Interviewer: The surface this minibinder covers on SarZ, a bacterial transcriptional regulator, is mostly helical, with hydrophobic side chains among polar and charged ones.

The target is: MSTAKKVINELLVEVFNHILSIEGSKLKERGVKISMNEMHVLEAIQKTDYPAMSNIARRLRVTVGTLTTSVNRLVEKGYATRKREEEDKRKVIISLTNKAREALKIHEEFHEEMLDALFEDMNLAEDEVLLQSLENLSEYFKNKY

The starting binder is: SRLAEKVLRLLVAFIRSDPEAFYEVLGEIFGEETVERALEEVNNVSPKVNGLEVYEALIERAQ

Co-folded model of the target and the binder:
Amino acid sequence: MSTAKKVINELLVEVFNHILSIEGSKLKERGVKISMNEMHVLEAIQKTDYPAMSNIARRLRVTVGTLTTSVNRLVEKGYATRKREEEDKRKVIISLTNKAREALKIHEEFHEEMLDALFEDMNLAEDEVLLQSLENLSEYFKNKY
Amino acid sequence: SRLAEKVLRLLVAFIRSDPEAFYEVLGEIFGEETVERALEEVNNVSPKVNGLEVYEALIERAQ
């Protein structure tokens, strides 16, 4: 891998880790006591048309066993419920509670803020778009910390 | 440039928590077969609910 590509990939990993850290802090500040992994599971449930365990796991690219562990914790914390389908009791459908929908709204607001910052003043050429996008994200992180 | 476009798409996919888009872009950067192997290896070692660990593994292998 070229030196430029290596540097870009390492910067992206740093940015992704900062995004997770900031979002985790924002959730804690708002009294939402779930991990970022648990939040991503809630979002996957919300975005899956037929939220059977297998479909949610496929979306997340994890095993059903892995998903079961996270869903157990979310059910215990009051964020999700399980229901066996009447027609096929082997299918477990996951539903979100109001508590989960409130937490997801905070998550969605944060994502919209980040996307707005990323695309602020997008009047530049293609390479300038990338540089401006990274600079916008960097400034967002500085202002929010 | 093509690299700038892929970087931007990867950022957006991560921010939106969109695994399908995220792995699609990784496949374009590293090759689909390479990404599938990294997915299998990471999932065998530890459970994942996002693609950051897979991305980290891909970067290490590309050295």

How should we read its mutants?

Designer: Every structure and effect on binding comes from computation, not experiment. Each mutant builds on the running best, initially the starting design. Substituted residues are the binder's, and the partners they touch are the target's.

Interviewer: Take N50L with Y55N. N50 hydrogen-bonds to target N37, while Y55 bonds to N9 and rests against L12, V13 and F16. Is the effect on affinity positive, negative or null?

Designer: Strongly negative, the prediction says. No reliable bound arrangement emerges. Losing the ring and the original polar contacts could both matter.

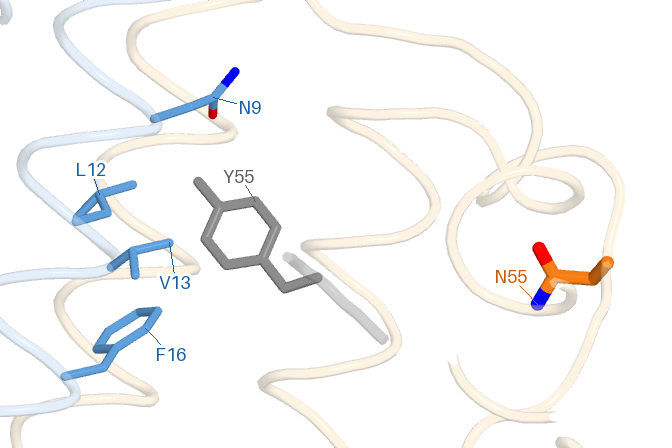
Y55N laid onto the earlier pose, with the old side chain gray, the new one orange, and target N9, L12, V13 and F16 blue. Here and below, any dashes link polar atoms that lie close in one sampled model; some don't hold up in repeat predictions, and the text doesn't count them.

Interviewer: L11 touches target L12 and F16, and F22 also meets F16. True or false: L11I with F22M would boost affinity.

Designer: False; predicted affinity falls sharply. The binder's placement becomes uncertain. Both replacements are hydrophobic, so shape probably matters around F16.

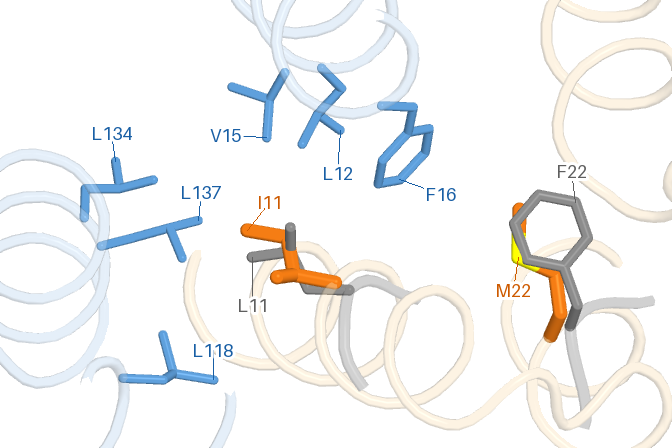
L11I and F22M near target L12, F16 and L118.

Interviewer: P19 lies against target R59 and L60, while V45 has no steady partner. Your verdict on P19Y with V45P: tighter, looser or the same?

Designer: Tighter, as modelled, making this the running best. Y19 contacts L60, and P45 grazes N37 and T66. Binder S46 and P47 gain contacts with N37 and L60 respectively, though binder N43 loses its bond to R61. Proline may reshape that loop, but neither substitution is isolated.

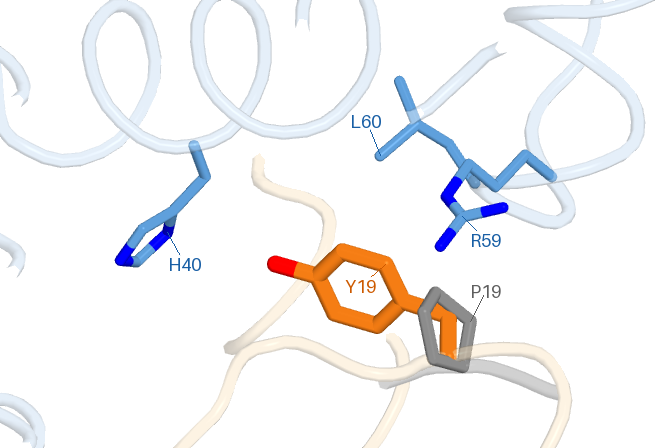
P19Y near target H40, R59 and L60.

Interviewer: L10 touches target F16, and E36 forms a salt bridge with R61. Could L10E with E36A tighten the hold?

Designer: No, the predicted hold is far looser, with no dependable docking. Placing charge beside an aromatic ring and removing a salt bridge are both plausible costs.

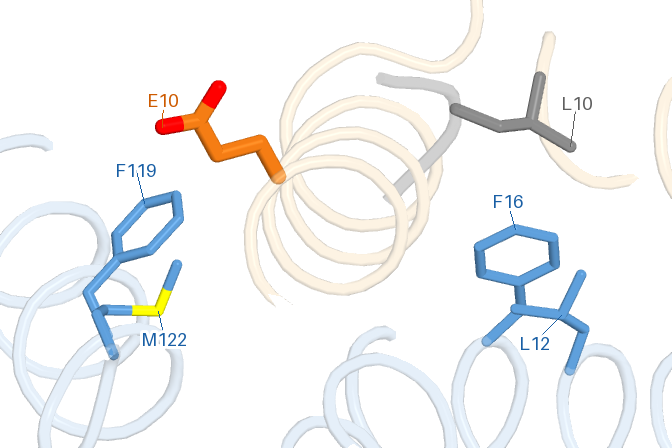
L10E laid onto the earlier pose, near target L12, F16 and F119.

Interviewer: F14 nestles against target F16, I19 and L20, while P45 skims N37 and T66. Is the F14A, P45D mutant a weaker or stronger partner?

Designer: Much weaker, by prediction, and its position is unresolved. Alanine probably leaves a hydrophobic gap, though the loop change may contribute.

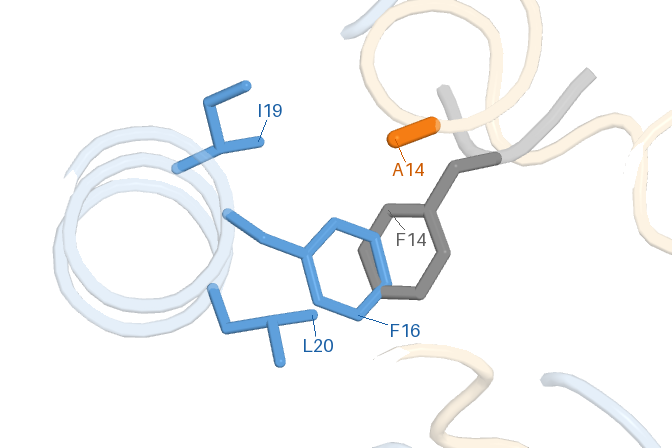
F14A near target F16, I19 and L20.

Interviewer: Y55 bonds to target N9 and covers L12, V13 and F16. Which way does Y55F alone move affinity?

Designer: Steeply down, as computed. The ring keeps its hydrophobic partners but loses N9, and new hydrogen bonds elsewhere fail to compensate. The tyrosine hydroxyl seems to be an important anchor.

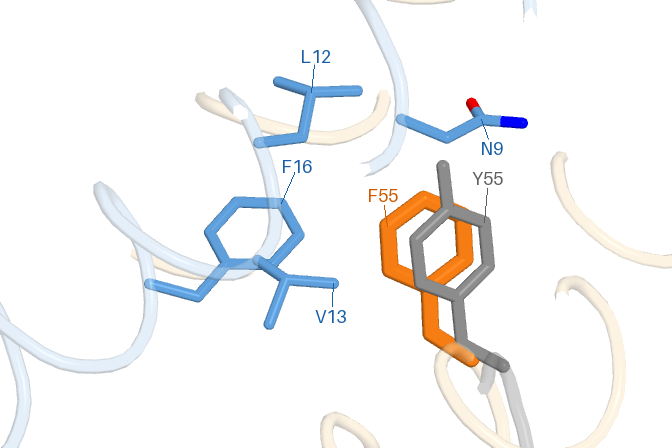
Y55F near target N9, L12, V13 and F16.

Interviewer: L10 and F14 both meet target F16, with F14 also reaching I19 and L20. True or false: L10Y with F14N raises affinity.

Designer: False; expected affinity drops greatly, and no convincing complex forms. Asparagine probably suits this oily patch poorly, and tyrosine may crowd it.

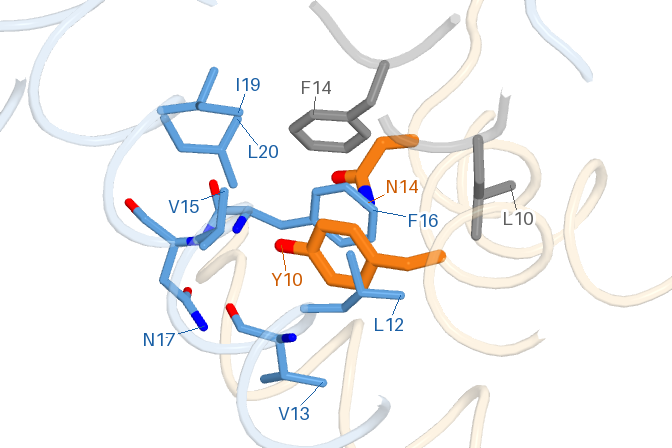
L10Y and F14N laid onto the earlier pose, near target F16, I19 and L20.

Interviewer: V7 touches target I8, L12 and L130. K48 lies along L20 and H40 and forms a salt bridge with E23. Your verdict on V7L with K48T?

Designer: Far looser, in the model. L7 keeps only L12, while T48 hydrogen-bonds to H40 but loses L20 and E23. Threonine lacks lysine's reach and charge, and leucine may be too bulky.

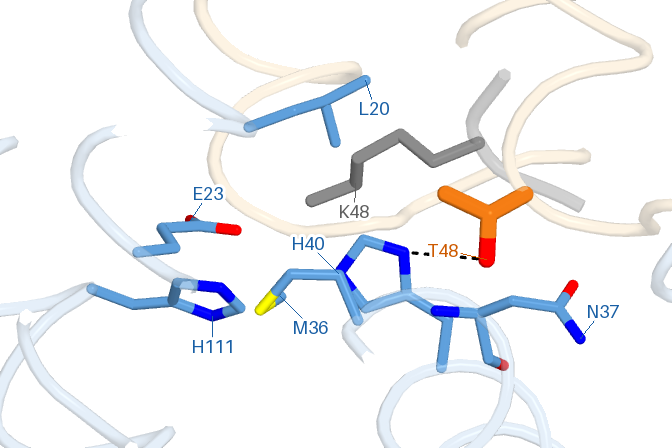
K48T near target L20, E23 and H40.

Interviewer: S17 hydrogen-bonds to target E43, and K48 pairs with E23. Could S17G with K48E give a firmer grip?

Designer: No, a much looser one is predicted, without a trustworthy placement. Glycine removes the bonding hydroxyl, and glutamate probably repels E23.

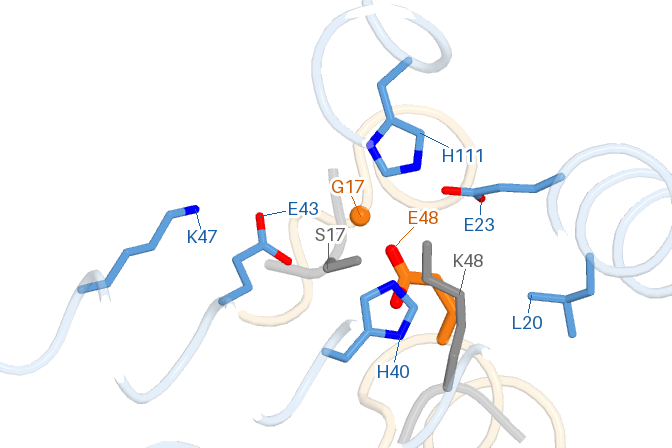
K48E and S17G near target E23, H40 and E43.

Interviewer: L8 touches target F119. I15 contacts I19, M114, L115 and H111, bonding to that histidine through its backbone. Does L8V with I15T make a weaker or stronger partner?

Designer: Weaker, the model suggests. V8 shifts to L124, T15 retains only M114 and L115, and binder R16 loses its backbone bond to K47. The smaller side chains probably fill this surface less well.

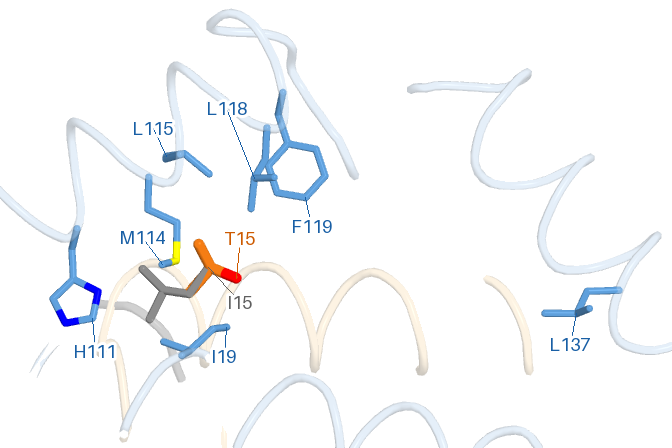
I15T near target I19, H111, M114 and L115.

Interviewer: E5 has no lasting contact, and V7 meets target I8, L12 and L130. Is E5K with V7A positive, negative or null for affinity?

Designer: Positive, by prediction, and both join the running best. Binder K5 forms a salt bridge with E126, while A7 keeps only L130. Binder E20 also gains a salt bridge with R59. Charge pairing may help, as may reduced bulk.

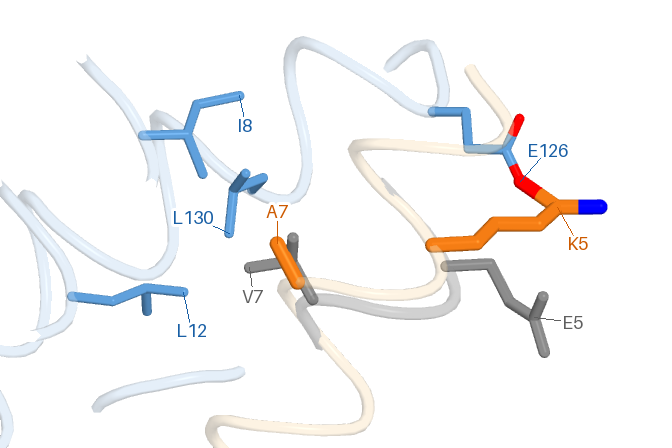
V7A and E5K near target I8, L12, E126 and L130.

Interviewer: S46 touches target N37 and hydrogen-bonds to H40. True or false: S46D boosts affinity.

Designer: True, computed affinity rises, and D46 is kept. It retains the H40 bond, rests against that ring, and adds a bond to N37's backbone. The carboxylate probably secures the loop by accepting hydrogen bonds from both.

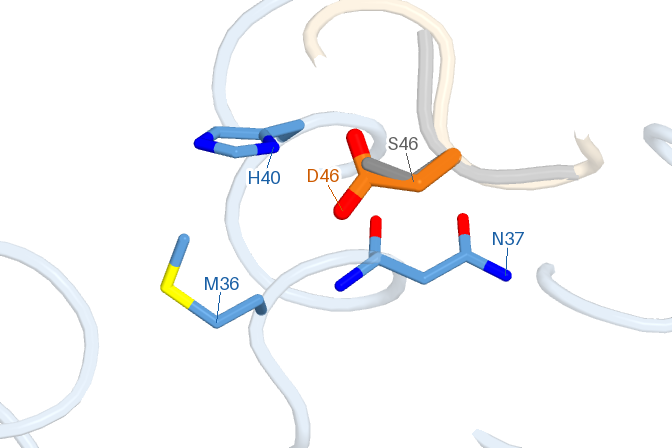
S46D near target M36, N37 and H40.

Interviewer: R16 touches target L115 and bonds through its backbone to K47, while N50 now just brushes R61. Your verdict on R16E with N50K?

Designer: Tighter, as predicted, so both carry forward. E16 keeps the same contacts, and K50 hydrogen-bonds to R61's backbone. Lysine's reach may help, or glutamate may suit the positive K47 nearby.

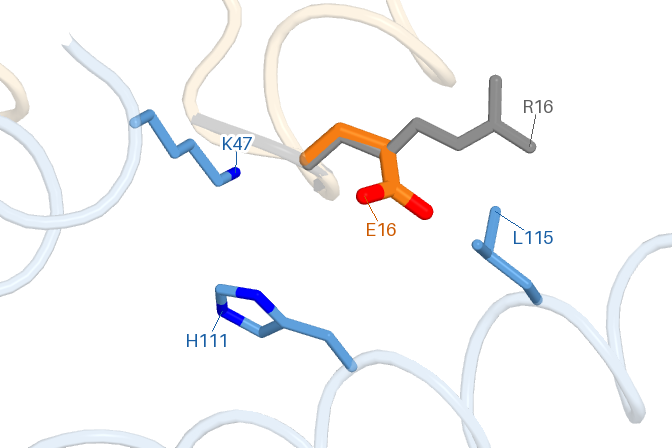
R16E near target K47, H111 and L115.

Interviewer: A7 touches target L130, and F14 spans F16, I19 and L20. Could A7V with F14L strengthen the hold?

Designer: No, the modelled hold is far looser. V7 regains I8 and L12, but L14 reaches only F16. Earlier designs tolerate valine, so I suspect the lost ring, though this pair cannot prove it.

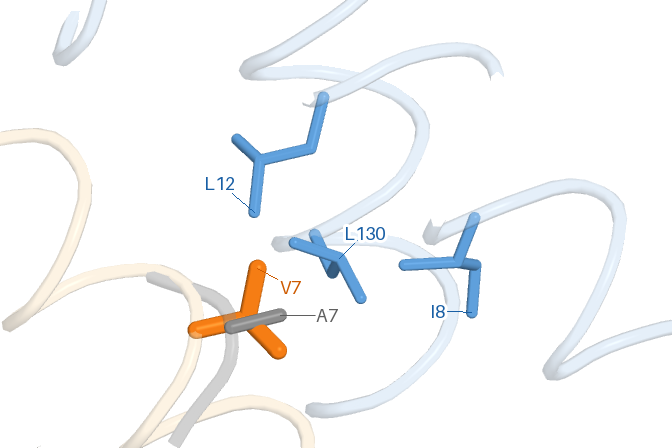
A7V near target I8, L12 and L130.

Interviewer: I59 sits against target N9. Is the I59L mutant weaker or stronger?

Designer: Apparently neither: predicted binding is about level, and the running best keeps isoleucine. Leucine still meets N9, although binder Y55 loses its packing there. Similar size probably makes either acceptable.

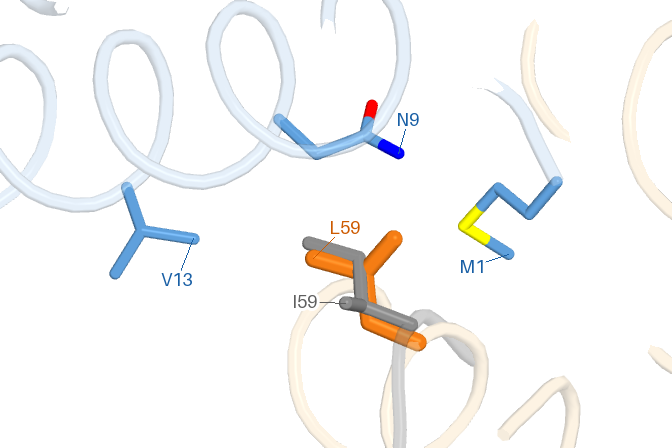
I59L near target M1, N9 and V13.

Interviewer: Y19 leans on target L60, and D46 bonds to H40 and N37's backbone. Is the effect of Y19Q with D46S positive, negative or null?

Designer: Strongly negative, as computed. Q19 scarcely reaches R59 and L60, while S46 touches N37 without either hydrogen bond. Undoing the favorable aspartate probably costs something, and losing tyrosine may add to it.

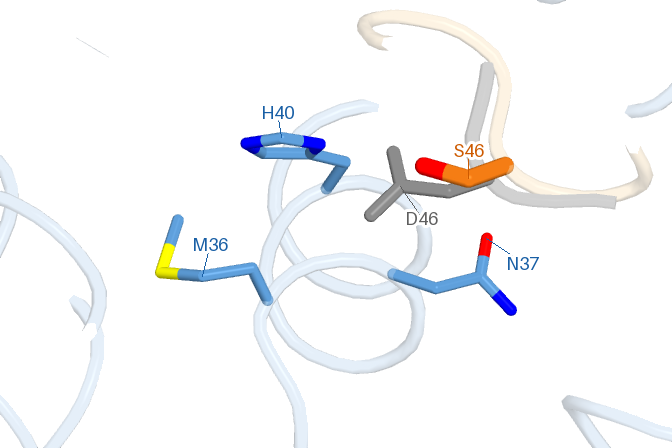
D46S near target M36, N37 and H40.

Interviewer: K50 bonds to the backbone of target R61. True or false: K50R increases affinity.

Designer: False; predicted affinity stays about the same, and lysine remains. Arginine makes the same bond, suggesting that either long, positive donor serves.

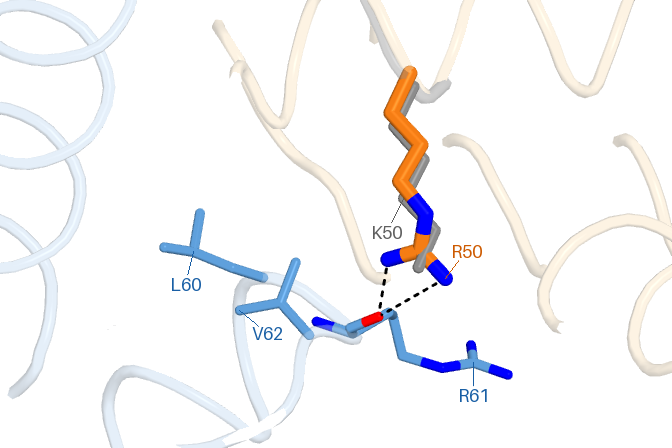
K50R near target L60, R61 and V62.

Interviewer: Which design is best overall?

Designer: The one carrying E5K, V7A, R16E, P19Y, V45P, S46D and N50K. It is predicted to bind far better than the start, with a confidently modelled interface.

Its sequence is: SRLAKKALRLLVAFIESDYEAFYEVLGEIFGEETVERALEEVNNPDPKVKGLEVYEALIERAQ

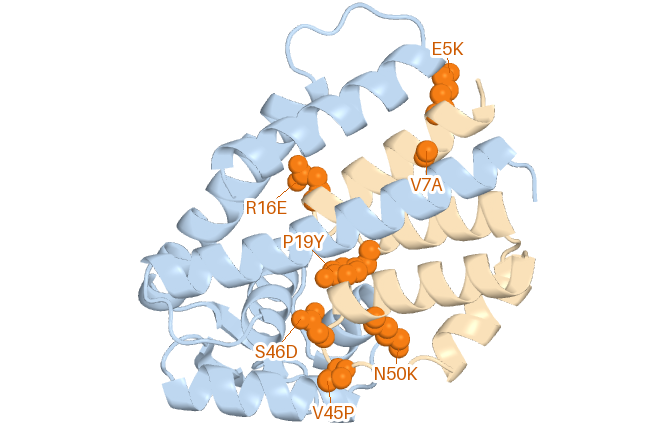
The final complex, with the target pale blue, the binder pale orange, and side chains that differ from the start as orange spheres.

Interviewer: What does this target want from a binder?

Designer: The predictions favor a closely fitted hydrophobic center: binder L10, L11, F14 and F22 around target F16, with binder L8 against F119 and I15 against M114 and L115. Single substitutions give the clearest support to tyrosine at 55, bonding to target N9, and aspartate at 46, bonding to N37 and H40.

Paired substitutions suggest keeping lysine at 48 for target E23, serine at 17 for E43, tyrosine at 19 with proline at 45, lysine at 5 with alanine at 7, and glutamate at 16 with lysine or arginine at 50. The predictions argue against removing the hydroxyl at 55 and, less directly, against shrinking the ring at 14, putting polar side chains in the hydrophobic center, or giving up the positive charge at 48.